# Mutating a minibinder against a TetR-type protein

The surface covered in this run belonged to an HTH TetR-type domain-containing protein from Actinomycetota. It spanned several helices and nearby loops, and mixed charged side chains with hydrophobic ones.

Target sequence: MMANGVSRGAYFDTGLDVLSDLGYGGLKLAEVCQRLGISTGSFYHYFENWPAYTRELVEHWRQVNTVRLVEWIRTEPDPRRRIDRIIDIGLNLPHGAEAAIRAWSSVDAHVYAVQAAVDKERHQILRECAFEILRNDRQAQLFADWAVYLLVGYEQATLPPDPAALEWIVSQLLDALDFDRFSSVPRS

The starting binder was a 66-residue design with two helices: SRRRSRSFIRKYFRALELKRELYKALAREQRESGSGSGDRSEKIYEALEELDDEIEKFFEALLEQV

A model of the two together, with the target as the first chain:
Amino acid sequence: MMANGVSRGAYFDTGLDVLSDLGYGGLKLAEVCQRLGISTGSFYHYFENWPAYTRELVEHWRQVNTVRLVEWIRTEPDPRRRIDRIIDIGLNLPHGAEAAIRAWSSVDAHVYAVQAAVDKERHQILRECAFEILRNDRQAQLFADWAVYLLVGYEQATLPPDPAALEWIVSQLLDALDFDRFSSVPRS
Amino acid sequence: SRRRSRSFIRKYFRALELKRELYKALAREQRESGSGSGDRSEKIYEALEELDDEIEKFFEALLEQV
Repeated sequence: MMANGVSRGAYFDTGLDVLSDLGYGGLKLAEVCQRLGISTGSFYHYFENWPAYTRELVEHWRQVNTVRLVEWIRTEPDPRRRIDRIIDIGLNLPHGAEAAIRAWSSVDAHVYAVQAAVDKERHQILRECAFEILRNDRQAQLFADWAVYLLVGYEQATLPPDPAALEWIVSQLLDALDFDRFSSVPRS
Repeated sequence: SRRRSRSFIRKYFRALELKRELYKALAREQRESGSGSGDRSEKIYEALEELDDEIEKFFEALLEQV
């Protein structure tokens, strides 16, 4: 148990919740501390300053919502089942926090660098899995593009969340893979 | 395999949701008591620690399945 009952990780979990609720404009030291029920002075026991916290927060998001999950994806030897894992992750991501971080990346260079790394990492695992199935680099790239565009579009749209609709839409992408519809893509 | 994969991912994200709810409960308790040192606050902190341990155990067991 931490001295005030609040771990370093709690600040990150709370920061992601603030991002989801209020966007990056609402991500403030006072808001995070208020949600944790602690004084603003307590913040400085863990973090040198606000920029240090925000950099570590975005890296935490990358670790828990991409890097660690990619490690899990790779433990499945069947590439088609790996794609199922990736789709299940995409359906369950904290889409509000996802959208807030992407918006933030448009005005913050460090957040942009982390967002770019996440986009590349997610695209890469999708492309690798699809290549093992399609044995065509251009087709695999387009599968990965389509999957990433679907997630980003869903997260960025201002429409009410609709998990059932997203699941159906993703099933069309999977059908395209399963029924060899990428074969119409010109060779690279 | 897809059913097993969905069960794991659902458990993981449900654990993260439960953590969020526990933090909200903590915030309500802190507002009412004016500090984080009450008996109820301590029980919430204990529940959070147990949940963090469970999440780490999930990843440890998962990575050993290669």

All structures and binding outcomes here were computed, and none was measured in the lab. A script chose the mutations, and each mutant was compared with the baseline, the best design up to that point.

1. L26Y put an aromatic ring into the binder's first helix. The starting design had no reliable placement on the target, so Leu26 had no known partners. Here was the deal with this mutant: it was predicted to bind about the same. It had no reliable placement either, and was set aside.

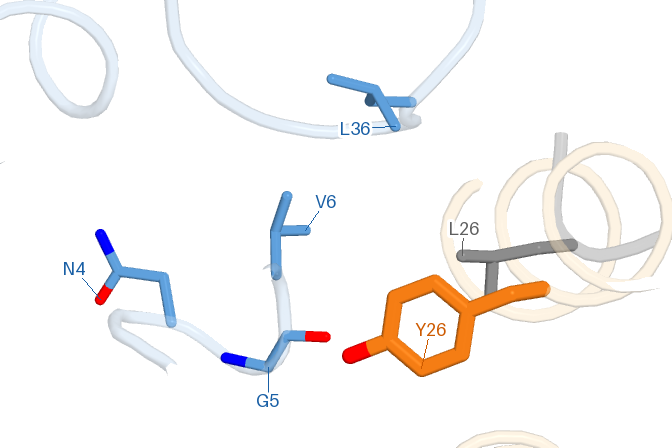
L26Y near target Asn4, Gly5, Val6 and Leu36, with the old side chain gray, the new one orange and target residues blue. In every panel, a dashed line is a polar contact in that particular model; the text follows the consensus of the predictions, so the two can differ.

2. G36P replaced a flexible glycine, also without known partners, in the loop between the binder's helices. Predicted recognition of the target equaled the baseline's. Proline restricts a backbone, but the binder's position remained uncertain, and Gly36 stayed.

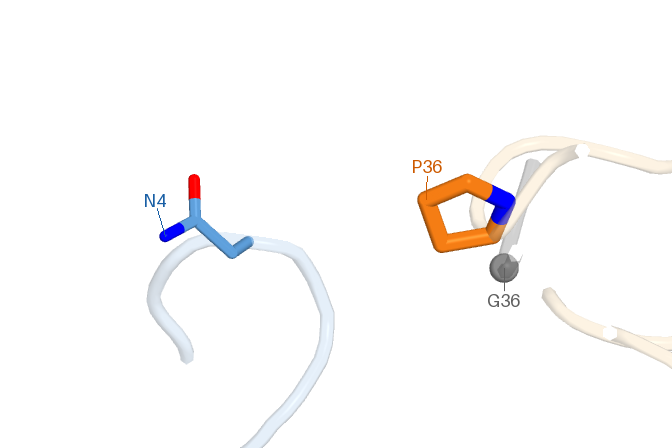
G36P, shown with target Asn4.

3. R20E reversed a charge on the first helix, where no contacts could yet be assigned. With this mutation, affinity was expected to stay put. Again no trustworthy complex emerged, and the baseline was unchanged.

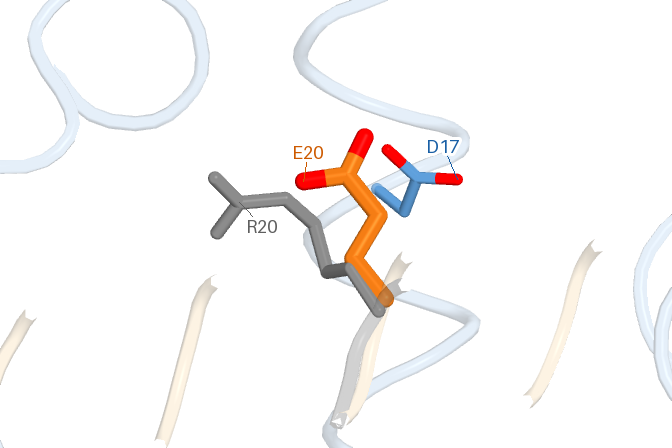
R20E, shown with target Asp17.

4. S5D added a negative charge near the start of the first helix, replacing a serine with no established contacts. It left the design a stronger predicted binder, and became the baseline. The binder now had a credible position, with Asp5 against target Trp72 and forming a salt bridge to Arg85. That charge pair plausibly helped fix the helix in place.

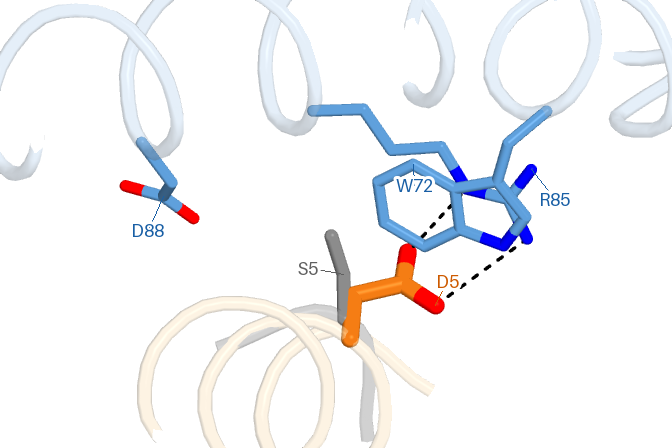
S5D beside target Trp72, Arg85 and Asp88.

5. F13L shrank a first-helix side chain that rested on target Ile89, Asn92, Leu93 and Pro94. With it, predicted binding weakened. The complex became uncertain again, suggesting that leucine could not cover this largely hydrophobic patch as the broad ring had. Phe13 was kept.

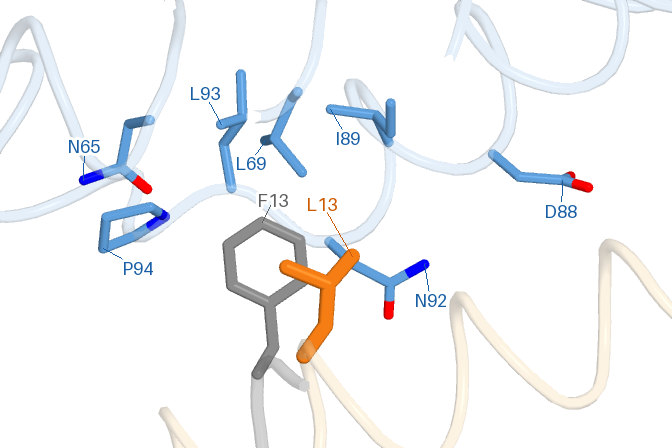
F13L among target Leu69, Ile89, Asn92, Leu93 and Pro94.

6. I9W/R20Y/F59W introduced three large aromatics. On the first helix, Ile9 had touched target Trp72, Asp88, Ile89 and Asn92, and Arg20 had touched Asp17; on the second, Phe59 had met Arg68 and Leu69. Here was the deal: the mutant was predicted to bind far worse. It had no dependable placement and was dropped. Crowding at the well-surrounded position 9 was one possible cause, but the three mutations could not be separated.

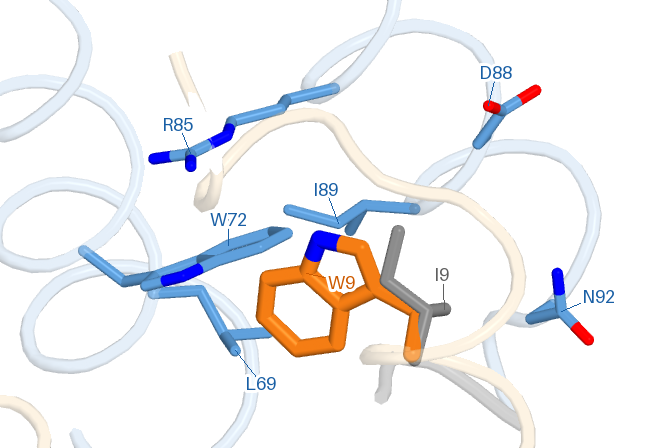
I9W, laid onto the earlier design's pose, with target Trp72, Asp88, Ile89 and Asn92.

7. Y45H altered a second-helix ring that lay against target Gly5 and Val6. Modelled recognition matched the baseline's. His45 touched only Gly5, while binder Lys24 gained a salt bridge to target Asp17. The Val6 contact seemed dispensable, or else was compensated for, and Tyr45 stayed.

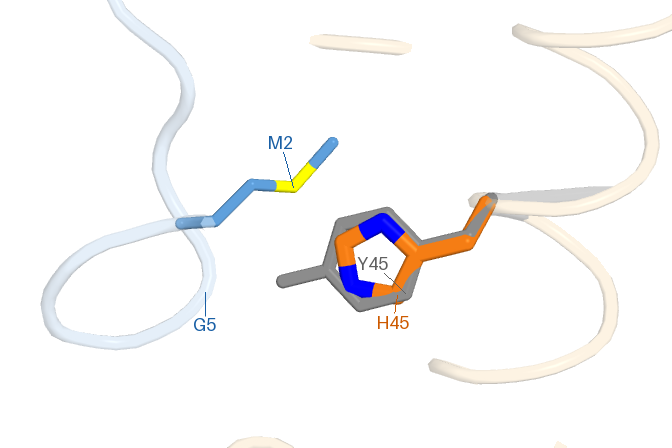
Y45H near target Met2 and Gly5, with the old binder laid onto the new pose.

8. S1Y/L63N changed both ends of the binder. Ser1 had grazed target Arg81, and Leu63, on the second helix, had leaned on Glu71. Affinity was predicted to decrease. Tyr1 made a backbone hydrogen bond with Arg81, but Asn63 found no lasting partner, and binder Phe13 lost target Pro94. Either mutation could have been responsible, and neither was kept.

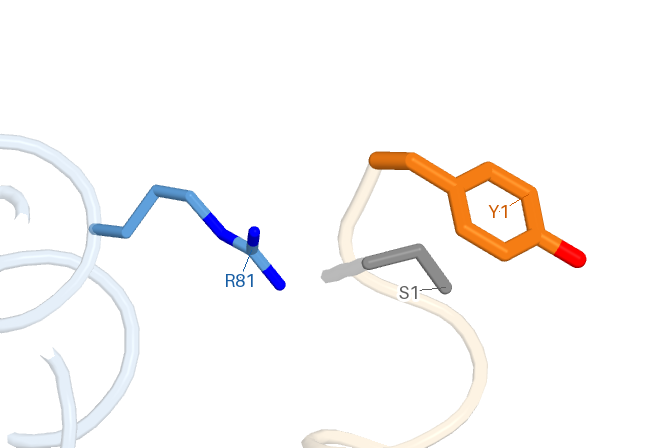
S1Y, shown with target Arg81.

9. I9V/Q30R/V66S trimmed Ile9, which sat among target Trp72, Asp88, Ile89 and Asn92. It also replaced Gln30, late in the first helix and against target Gly37, and the terminal Val66, against Thr75. The trio left the design a stronger predicted binder, and all three were carried forward. Val9 kept the same partners, while Ser66 had no stable contact. Arg30 hydrogen-bonded to the target backbone at Asn4, Gly5 and Leu36 and touched Ile38, and binder Lys24 paired with target Asp17. Arginine's reach and hydrogen-bond donors suit exposed backbone carbonyls, though its contribution was not isolated.

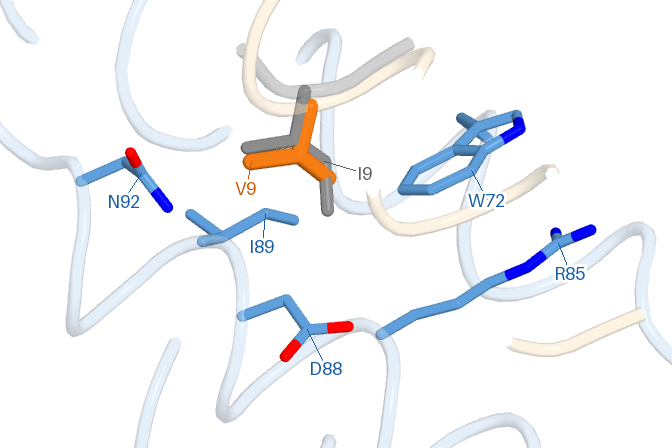
I9V among target Trp72, Arg85, Asp88, Ile89 and Asn92.

10. K24R exchanged one positive side chain for another at the first helix's salt bridge to target Asp17. With it, predicted binding held steady. Arg24 made the same bridge, so the charge probably mattered more than the group carrying it. Lys24 remained.

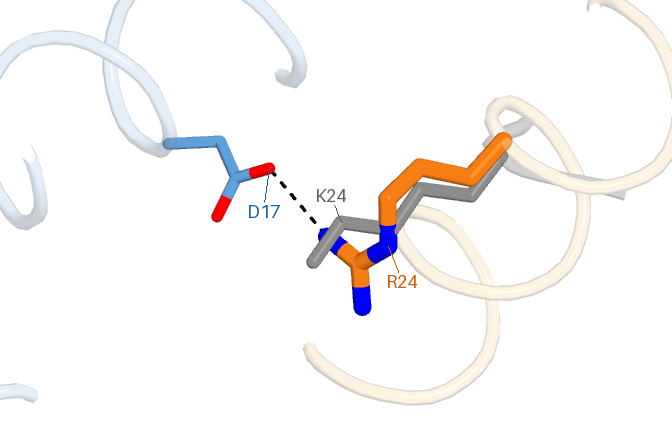
K24R beside target Asp17.

11. A27G/Y45F removed a first-helix methyl group that touched target Leu36, and the hydroxyl from a ring lying on target Met2 and Gly5. Here was the deal with the pair: computed binding was about the same. Phe45 kept both partners, suggesting that the hydroxyl added little. Gly27 only brushed target Arg35, Leu36 and Gly37. The baseline stood.

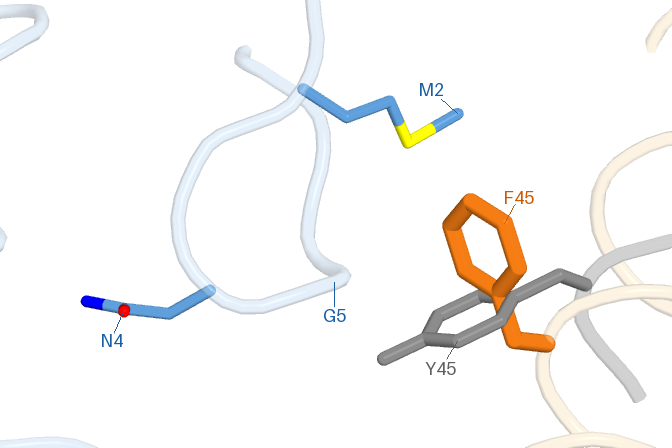
Y45F beside target Met2, Asn4 and Gly5.

12. R20I placed a branched hydrocarbon where Arg20 had rested on target Asp17 and formed a salt bridge with it. Predicted recognition improved over the baseline, and the mutation was adopted. Ile20 lay against both Asp13 and Asp17, and binder Phe59 picked up target Leu69. Giving up a salt bridge on an acidic patch looks costly, but binder Lys24 already paired with Asp17, so a compact packing residue may have been more useful here.

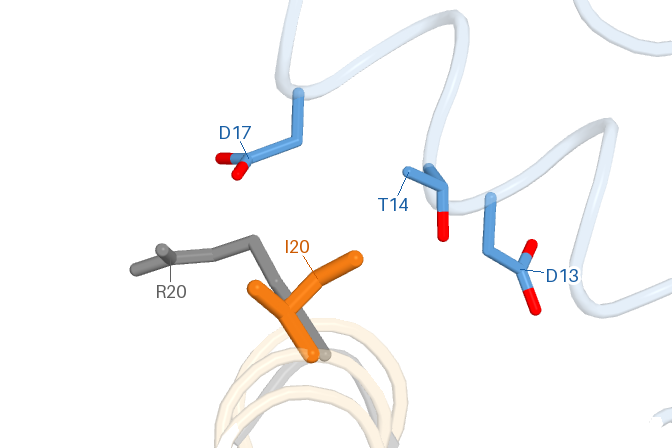
R20I beside target Asp13, Thr14 and Asp17.

13. L16H/Y23N changed two residues in the middle of the first helix. Leu16 had hardly reached target Asn65, whereas Tyr23 had touched Ala10, Asp13 and Leu36 and hydrogen-bonded to Asp13. Affinity was expected to increase, and this mutant became the baseline. His16 settled against target Val64, as did binder Tyr12, while Asn23 kept only Leu36. Better seating around Val64 may have outweighed the tyrosine's lost contacts, but neither mutation was tested alone.

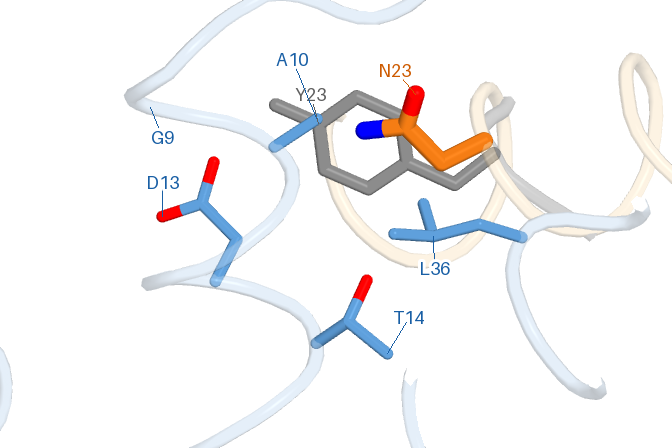
Y23N near target Ala10, Asp13 and Leu36.

14. A27G returned on its own, again removing the methyl that met target Leu36. It left the design a weaker predicted binder, so Ala27 stayed. Gly27 only skimmed Arg35, Leu36 and Gly37, and new contacts nearby did not make up for the change. Glycine offers less packing and tends to destabilize helices. It may have been tolerated in mutant 11 because the bulky Tyr23 still covered Leu36, or because Y45F compensated.

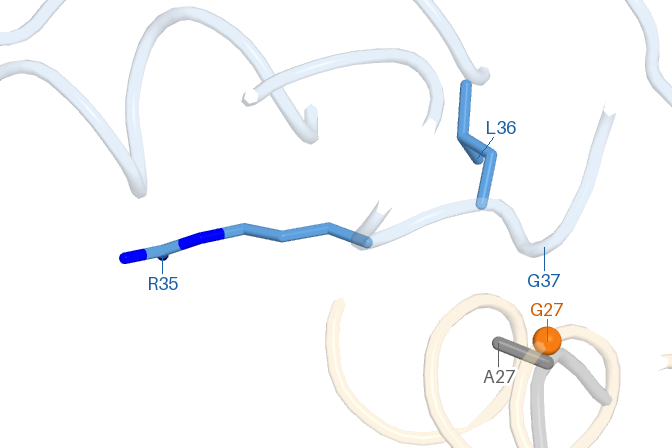
A27G beside target Arg35, Leu36 and Gly37.

15. F13I put a beta-branched side chain in place of the ring that now spanned target Leu69, Ile89, Asn92, Leu93 and Pro94. With it, predicted binding weakened sharply, and the mutant was discarded. Ile13 reached only Asn92. Together with F13L, this suggested that the patch needed the ring's size and shape as well as its hydrophobicity.

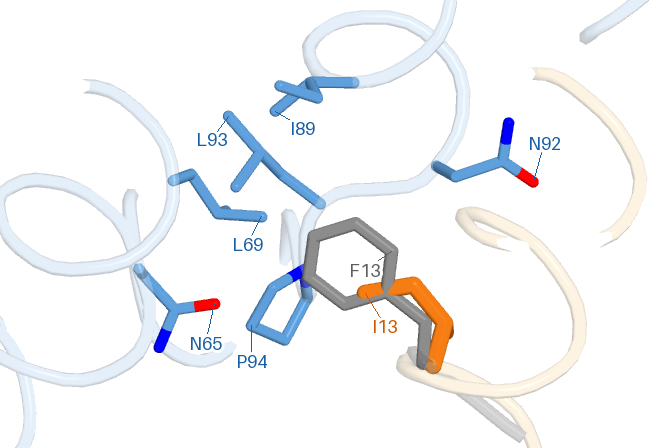
F13I among target Leu69, Ile89, Asn92, Leu93 and Pro94.

16. K19H/F59E altered one residue on each helix. Lys19 had formed a salt bridge with target Asp13, and Phe59 had lain against Arg68. Here was the deal: the mutant was predicted to bind worse, and was not kept. His19 hydrogen-bonded to Asp13 and touched Gly9 and Ala10. Glu59 formed a salt bridge with Arg68, but binder Glu56 lost its own bridge to that arginine. The new pair may thus have merely replaced an old one while the Lys19 bridge and an aromatic ring were given up, though the blame could not be divided.

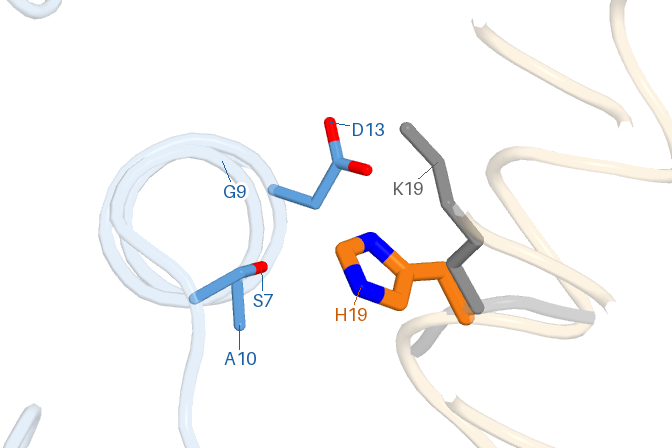
K19H near target Ser7, Gly9, Ala10 and Asp13.

The best design overall was mutant 13, carrying S5D/I9V/L16H/R20I/Y23N/Q30R/V66S. It had a confidently modelled interface and was predicted to bind far better than the start.

Final sequence: SRRRDRSFVRKYFRAHELKIELNKALARERRESGSGSGDRSEKIYEALEELDDEIEKFFEALLEQS

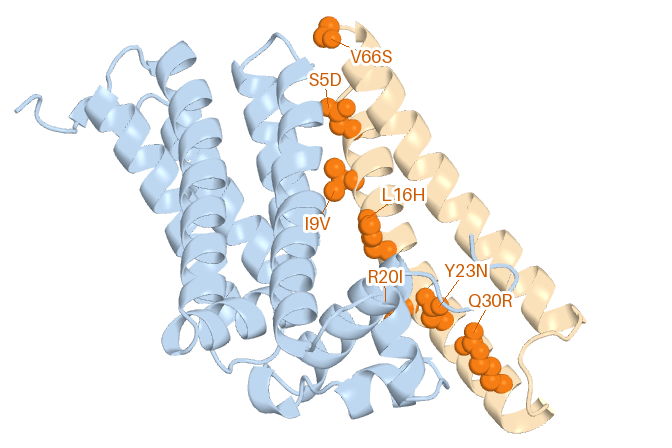
The final complex, with the target pale blue, the binder pale orange and side chains that differ from the start as orange spheres.

For this target, the predictions favored a long first helix anchored by phenylalanine at binder position 13, on the patch around target Ile89, Leu93 and Pro94. Beside it, a modest hydrophobic residue at position 9 joined binder Phe8, Phe58 and Leu62 around target Trp72. Farther along, the favored design had Tyr12 and His16 on target Val64, isoleucine at 20 against Asp13 and Asp17, alanine at 27 on Leu36, and arginine at 30 reaching the target backbone.

The predictions also favored complementary charges, most clearly aspartate at binder position 5 facing target Arg85. Binder Arg2 and Arg6 met target Asp84, Asp88 and Glu167, Lys19 met Asp13, Glu56 met Arg68, and either lysine or arginine at 24 served Asp17. Position 45 accepted several rings.

The changes to avoid, by these predictions, were leucine or isoleucine at 13 and glycine at 27 in the final background. Adding several bulky aromatics at once also fared poorly, as did the combinations that made Leu63 or Phe59 polar.